# Mutations at the interface of a nanobody and a DUF7660 protein

The nanobody covered a largely helical surface of its target, a DUF7660 domain-containing protein from Bacillales. This surface combined aromatic and aliphatic side chains with several acidic residues and a short run of asparagines leading from a helix into a loop.

Target sequence: MELYGRVENIKSREDLIKFINYFRKDLQSNGAEWKNVTLADYLEAMEAWVTDMDGYYVNNNEIPPKQPSWKIIADILIASSMYE

Starting nanobody sequence: EVQLVESGGGLVQPGGSLRLSCAASGFSFRLYHMSWVRQAPGKGLEWIGRIDTDGTTSYNPSLKSLVTISRDNSKNTLYLQMNSLRAEDTATYYCATYSKFNPRGTFDYWGQGTTVTVSS

Folding the sequences together gives this model.
């Protein structure tokens, strides 16, 4: 199961729904690998990551987005599980 | 447990070549940008270069002609090829990494280093 590869290919609402399904299962099976497992820690990480997120796109040779998208929602979700 | 272990250091003559390796474990290697950094005795850290998750490389301009960075995701290994070595290249060489999701670009993990000595 390649959770992170799914994020790169998200284009539609349907893709996001499928991603969230796999993301939930990842918490159940690989939750020990997540850096942020409580709701409080996850939301704190989300706030911090969204504050800094332009750097994520620049660091990955992309243009920072000006508008939200289904993929950006997934980027936020997956980054929040790992950002410290 | 995250581990980055450098190897391949040692004594080499001026003009020689050396390939360093960094074996990685404990994280999803393919999701991490990998970098080499060095520190000469009594000096500060000097960034050598980075290889991104997609294989794109960026180099310190002053070292670009002397070094090549590559990675093998199937072996979780980062490489540094160094050519035409001079005494000034004597240093401890570190691999360092951060997640592609880290927007600040600050290193999450560092190896313990491998020492290269360029001397007659």
């Amino acid at each position: 199961m390649e959770l992170y590869g799914r994020v790169e290919n998200i284009k539609s609402r349907e893709d996001l729904i499928k991603f969230i399904n796999y993301f939930r299962k990842d918490l159940q099976s690989n939750g020990a690998e997540w850096k942020n497992v409580t709701l409080a820690d996850y939301l704190e990480a989300m706030e911090a990551w969204v504050t800094d997120m332009d750097g994520y796109y620049v660091n990955n040779n992309e243009i920072p987005p000006k508008q939200p998208s289904w993929k950006i929602i997934a980027d936020i979700l997956i980054a929040s599980s790992m950002y410290e | 447990e995250v581990q980055l272990v450098e190897s391949g250091g040692g004594l080499v003559q001026p003009g020689g070549s050396l390939r360093l390796s960094c074996a990685a474990s404990g994280f999803s290697f393919r999701l991490y940008h990998m970098s080499w950094v060095r520190q000469a005795p009594g000096k500060g850290l000097e960034w050598i270069g980075r290889i991104d998750t997609d294989g794109t490389t960026s180099y310190n301009p002053s070292l670009k002609s002397l070094v090549t960075i590559s990675r093998d995701n199937s072996k979780n290994t980062l490489y540094l090829q160094m050519n035409s070595l001079r005494a000034e290249d004597t240093a401890t060489y570190y691999c360092a990494t951060y997640s592609k999701f880290n927007p600040r670009g600050t290193f999450d993990y560092w190896g313990q280093g491998t020492t290269v000595t360029v001397s007659s």

All structures and binding effects described here were computed, and none was measured. Residues are numbered sequentially along each chain, without an antibody numbering scheme. Each round mutated the best design so far, called the template, which was replaced only when a variant ranked above it.

## Round 1: K to P at position 100

Binder K100, in CDR3, formed a salt bridge with target E8 and a backbone hydrogen bond to target N60. The proline variant was predicted to lose affinity. It could not be placed reliably, but the loss of charge and proline's restricted backbone were both plausible causes.

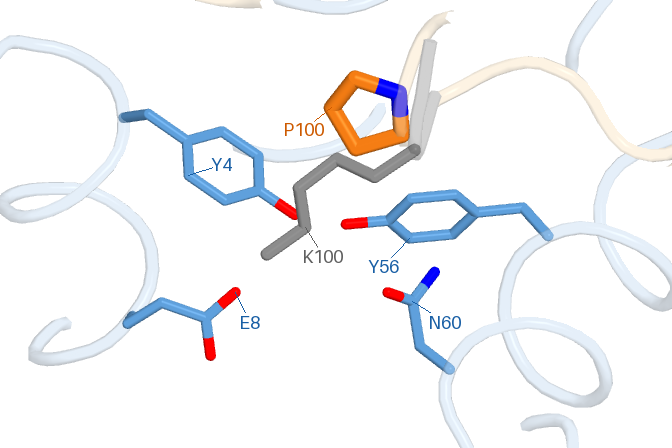
K to P at position 100, with the old side chain in gray, the new one in orange and target Y4, E8, Y56 and N60 in blue. These views use one predicted model apiece and draw its polar contacts as dashes; the description keeps to bonds found in a majority of the models.

## Round 2: R to E at position 30

Binder R30, in CDR1, made a salt bridge with target E2. Against the template, glutamate likely lost on predicted binding. No dependable pose emerged, although reversing the charge presumably turned attraction into repulsion.

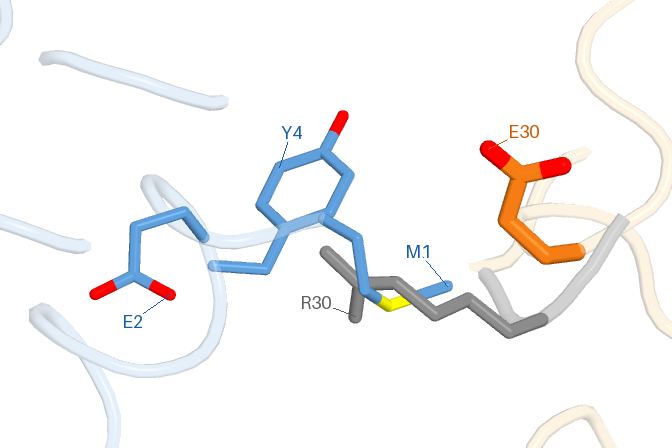
R to E at position 30, with target M1, E2 and Y4.

## Round 3: Y to T at position 98 and P to D at position 103

Binder Y98 only grazed target N59, whereas binder P103 lay against target D52, G55, Y56 and Y83 and hydrogen-bonded through its backbone to N59. With both mutations present, the binder's modelled hold loosened, and its placement was uncertain. An aspartate beside target D52 may have been repelled, but the two effects could not be separated.

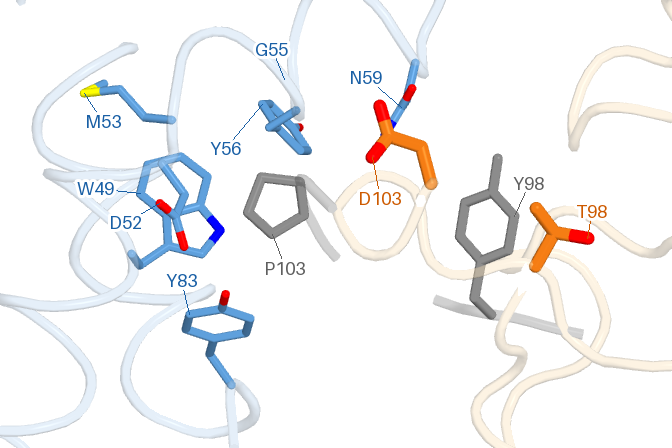
Y to T at position 98 and P to D at position 103, laid onto the template's pose, with target D52, G55, Y56, N59 and Y83.

## Round 4: F to T at position 101

Binder F101 nestled among target Y4, Y56, I78 and A79, with a backbone hydrogen bond to W49. With threonine, predicted affinity fell. The model gave no trustworthy arrangement, but a small polar side chain probably covered this hydrophobic patch poorly.

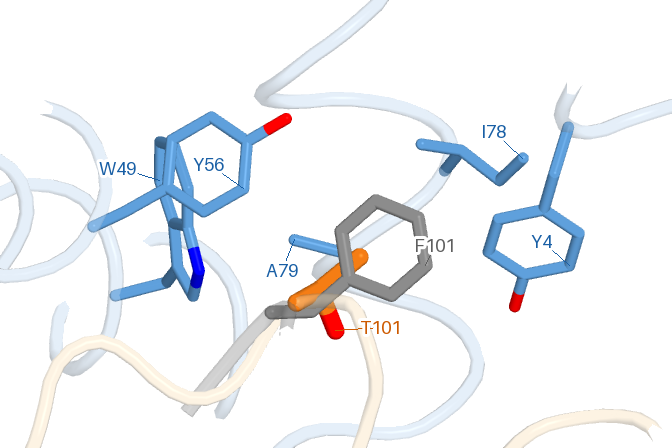
F to T at position 101, with target Y4, W49, Y56, I78 and A79.

## Round 5: N to V at position 102

Binder N102 hydrogen-bonded through its backbone to target N59. The valine variant's computed affinity probably sank below the template's, and its pose was unresolved. Asparagine adopts backbone conformations that most residues disfavor, so the mutation may have distorted the loop.

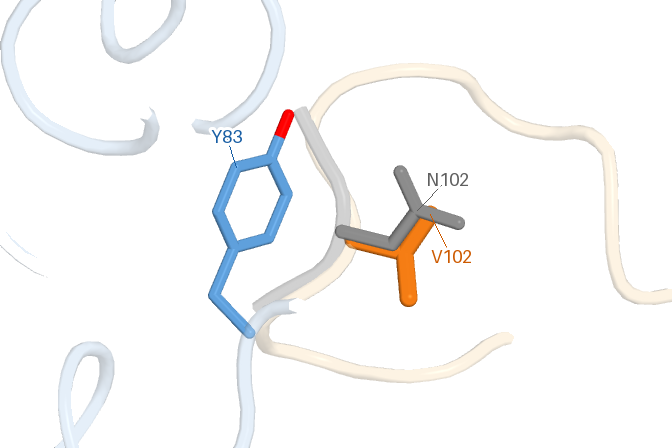
N to V at position 102, with target Y83.

## Round 6: K to L at position 100 and R to S at position 104

Binder K100 paired with target E8, while binder R104 formed a salt bridge with target D52 and a hydrogen bond to Y83. After both mutations, the complex was expected to form less readily. Its geometry was uncertain. Removing two positive charges facing acidic residues was a likely cost, though neither mutation was tested alone.

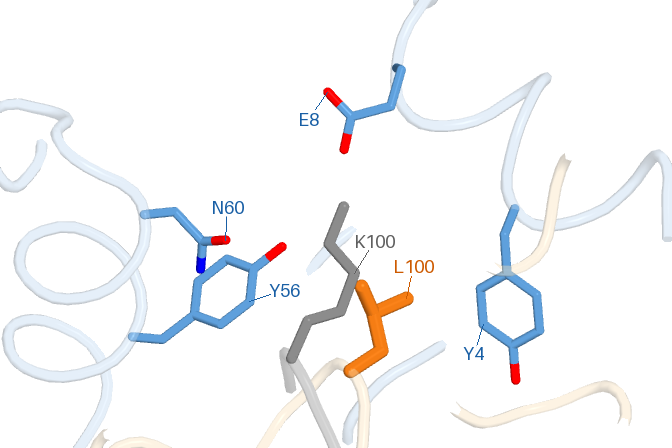
K to L at position 100, with target Y4, E8, Y56 and N60.

## Round 7: H to N at position 33

Binder H33, in CDR1, hydrogen-bonded to target N60. The asparagine variant lost predicted affinity, leaving the starting design as the template. New contacts could not be assigned, but asparagine may have lacked the reach or surface of the histidine ring.

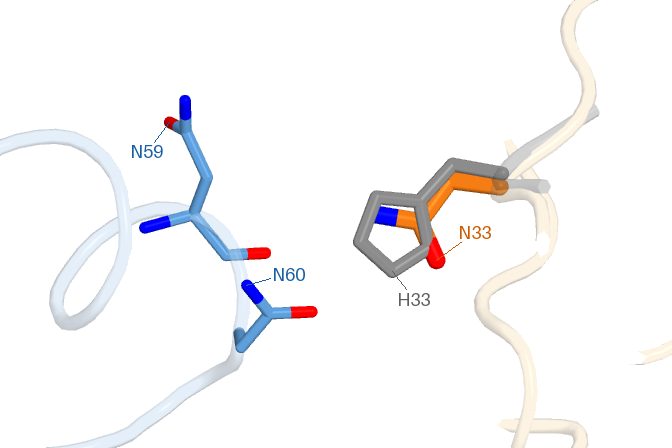
H to N at position 33, laid onto the template's pose, with target N59 and N60.

## Round 8: D to N at position 52

The binder's own D52, in CDR2, hydrogen-bonded to target N61. Against the template, asparagine likely won on predicted binding, and it was carried forward.

Binder N52 bonded to the backbone of target N59, and binder F101 gained contact with target M82, although binder H33, K100 and N102 lost their hydrogen bonds to target N59 or N60. Unlike aspartate, an amide can donate a hydrogen bond, which may have suited this neutral, polar stretch.

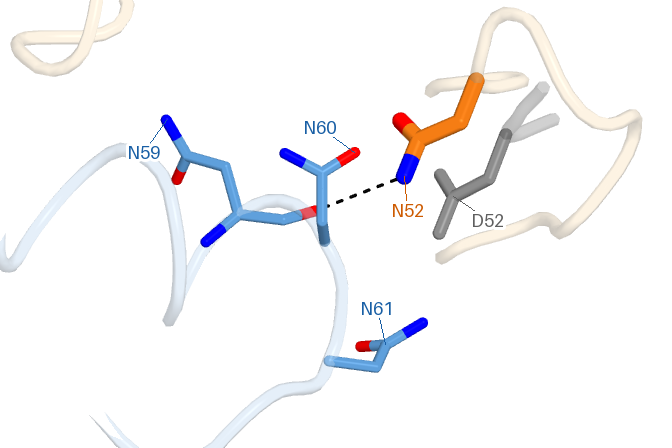
D to N at position 52, with target N59, N60 and N61.

## Round 9: R to K at position 50 and D to E at position 108

Binder R50 now only brushed target N59, and binder D108 had no lasting target contact. With both mutations present, the binder's modelled hold tightened, and both entered the template.

Binder K50 hydrogen-bonded to the backbone of target N59, binder H33 regained its bond to target N60, and binder E108 found no steady partner. The shorter lysine may have fitted better, but its contribution was not isolated.

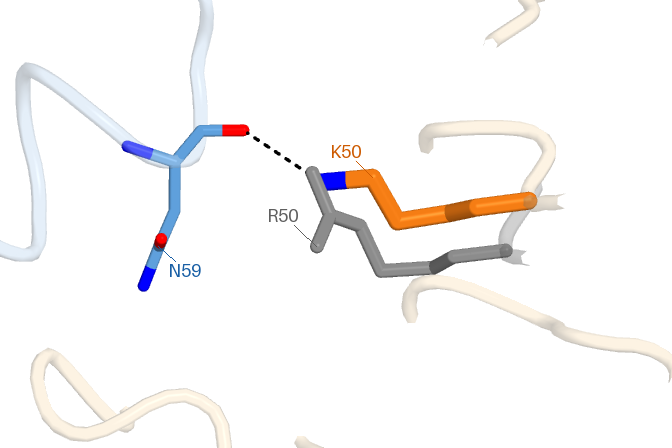
R to K at position 50, with target N59.

## Round 10: R to K at position 104

Binder R104 held a salt bridge with target D52. With lysine, predicted affinity stayed about where it was, and the template kept arginine. Lysine made only glancing contact with target D52 and Y83, suggesting that a nearby positive charge might suffice without a defined salt bridge.

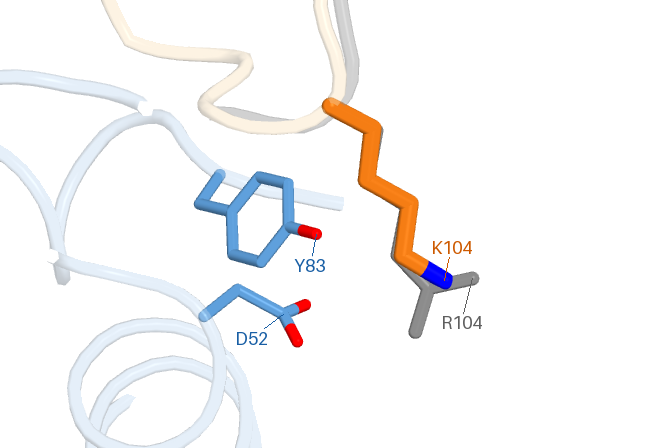
R to K at position 104, with target D52 and Y83.

## Round 11: N to K at position 102

In this template, binder N102 touched target N59 and Y83 only lightly. The lysine variant's computed affinity probably sank far below the template's. No reliable pose was found, and such light contacts did not explain the loss. As with valine, a disturbed loop shape seemed plausible.

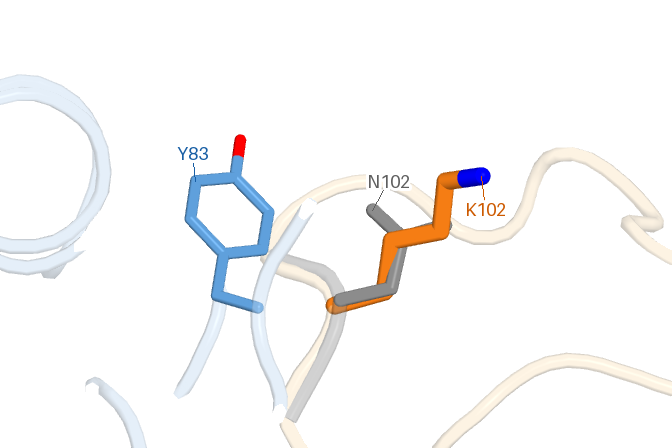
N to K at position 102, with target Y83.

## Round 12: P to L at position 103

Binder P103 rested against target W49, D52, G55, Y56 and Y83, retaining its backbone bond to N59. With leucine, the complex was expected to form far less readily, and its arrangement remained undetermined. Hydrophobicity alone apparently could not replace proline's compact, rigid ring.

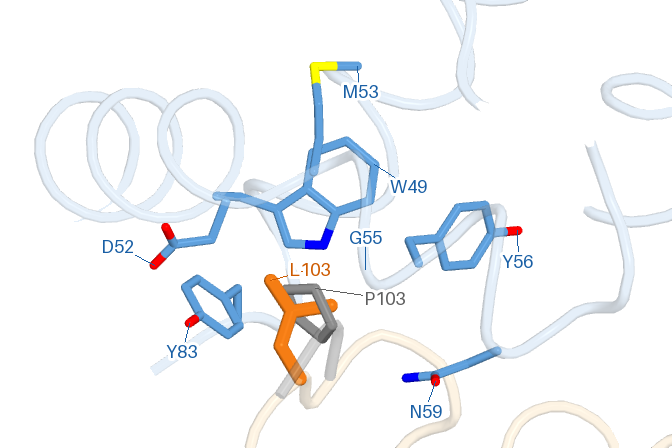
P to L at position 103, with target W49, D52, G55, Y56, N59 and Y83.

## Round 13: P to W at position 103

The same proline, seated on the helix around target G55, was changed to tryptophan. This variant was predicted to lose affinity.

Tryptophan still met target G55 and Y56, but the binder shifted. Its L31, Y32 and F101 gained contacts with target I78, K35 and W49, respectively, while its H33, K50 and N52 lost their hydrogen bonds to target N59 or N60. The bulky ring probably displaced the binder from the asparagines.

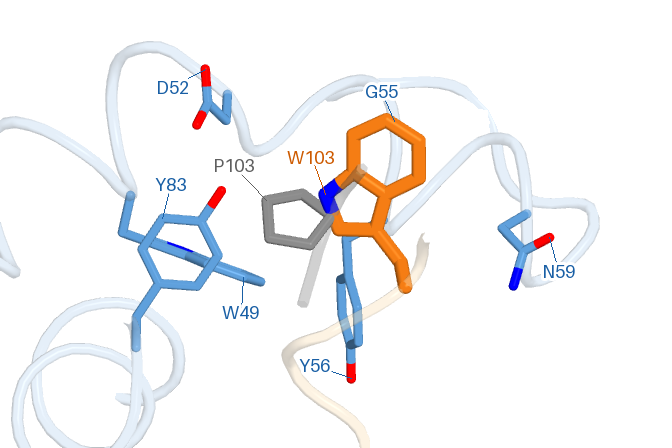
P to W at position 103, with target W49, D52, G55, Y56, N59 and Y83.

## Round 14: Y to E at position 98 and F to Y at position 101

Binder Y98 leaned on target N59, and binder F101 contacted target Y4, I78, A79 and M82, with its backbone bonded to W49. Against the template, the pair likely lost heavily on predicted binding.

Binder E98 made no stable contact. Binder Y101 stayed on the patch, exchanging target Y4 for Y56 and D75. The pose moved, bringing binder R30 to target D26 and binder L31 to target M82, but breaking the hydrogen bonds of binder H33, K50 and N52. Lost packing at position 98, a hydroxyl in a hydrophobic site, or both could have been responsible.

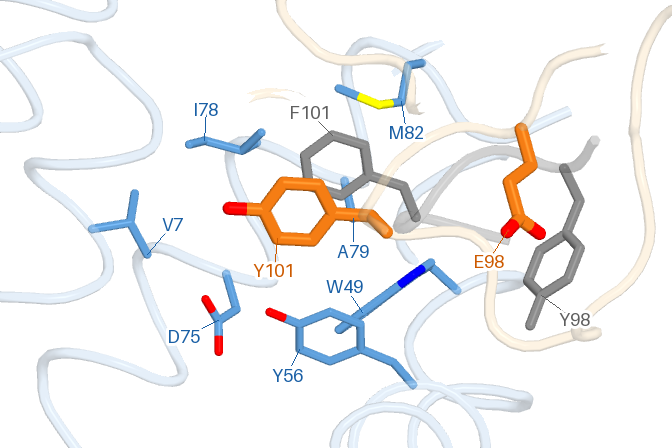
Y to E at position 98 and F to Y at position 101, with target W49, Y56, D75, I78, A79 and M82.

## Round 15: K to W at position 100

Binder K100 retained its salt bridge with target E8. The tryptophan variant's computed affinity probably dropped far below the template's, with no convincing pose. Like proline and leucine, tryptophan removed the charge, and its bulk may have added crowding.

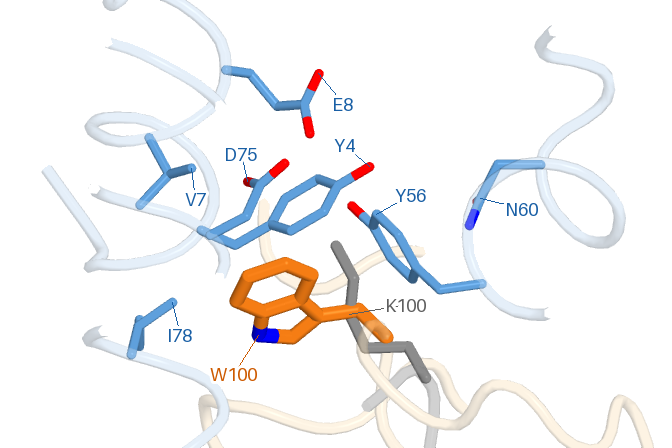
K to W at position 100, with target Y4, V7, E8, Y56, N60, D75 and I78.

## Round 16: D to G at position 54

Binder D54, in CDR2, had no persistent contact with the target. With glycine, the complex was expected to form more readily, and the mutation joined the template.

Glycine made no steady contact either, so the effect appeared indirect. Binder N52 left the backbone of target N59 to bond with that of N60 and with N61, while binder H33 traded its bond to target N60 for packing against N59. Greater backbone freedom or reduced negative charge may have helped CDR2 settle.

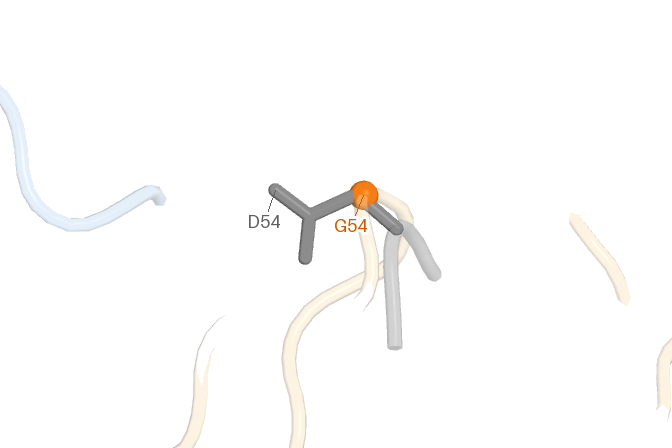
D to G at position 54, with no target residue close enough to be drawn.

## Round 17: K to L at position 100 and F to E at position 101

Binder K100 paired with target E8 and lay along Y56, while binder F101 contacted target Y4, A79 and M82 and bonded through its backbone to W49. The double variant suffered a large predicted loss of affinity and could not be positioned with confidence. Losing a salt bridge and placing a charge on a hydrophobic patch may both have contributed.

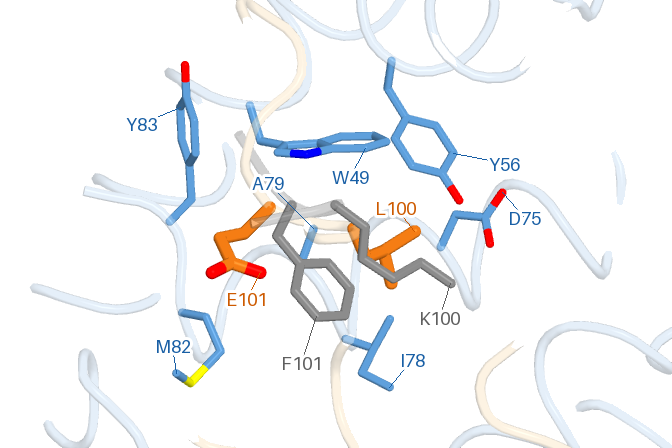
K to L at position 100 and F to E at position 101, with target W49, Y56, I78, A79 and M82.

## The resulting design and the target's preferences

The best design carried D to N at position 52, R to K at position 50, D to E at position 108 and D to G at position 54. Its predicted binding was far better than that of the starting design, and its interface was modelled with moderate confidence.

Final sequence: EVQLVESGGGLVQPGGSLRLSCAASGFSFRLYHMSWVRQAPGKGLEWIGKINTGGTTSYNPSLKSLVTISRDNSKNTLYLQMNSLRAEDTATYYCATYSKFNPRGTFEYWGQGTTVTVSS

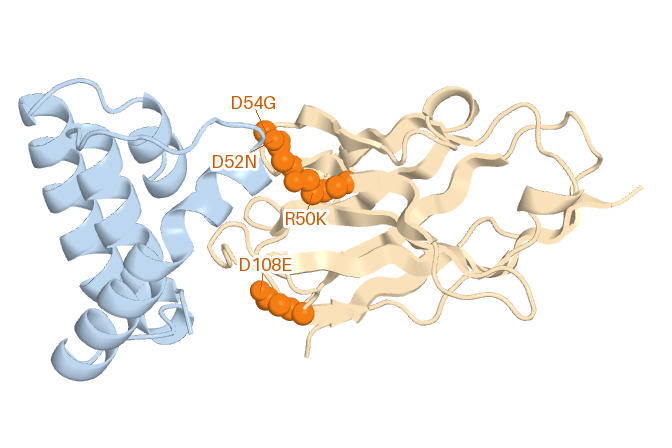
The final complex, with the target in pale blue, the binder in pale orange and side chains differing from the start as orange spheres.

The predictions favored a CDR3 with lysine at position 100 facing target E8, phenylalanine at 101 on target Y4, A79 and M82, and proline at 103 against the helix around target G55 and Y56. Asparagine was preferred at 102, perhaps for loop shape, while arginine and lysine served about equally at 104.

In the other loops, they favored arginine at position 30 opposite target E2, and histidine at 33, lysine at 50 (tested only with glutamate at 108) and asparagine at 52 along target N59 to N61, with glycine at 54 nearby. They argued against acidic side chains facing the target's acidic or hydrophobic patches, loss of the charge at 100, a small polar residue at 101, and bulky replacements for the proline at 103.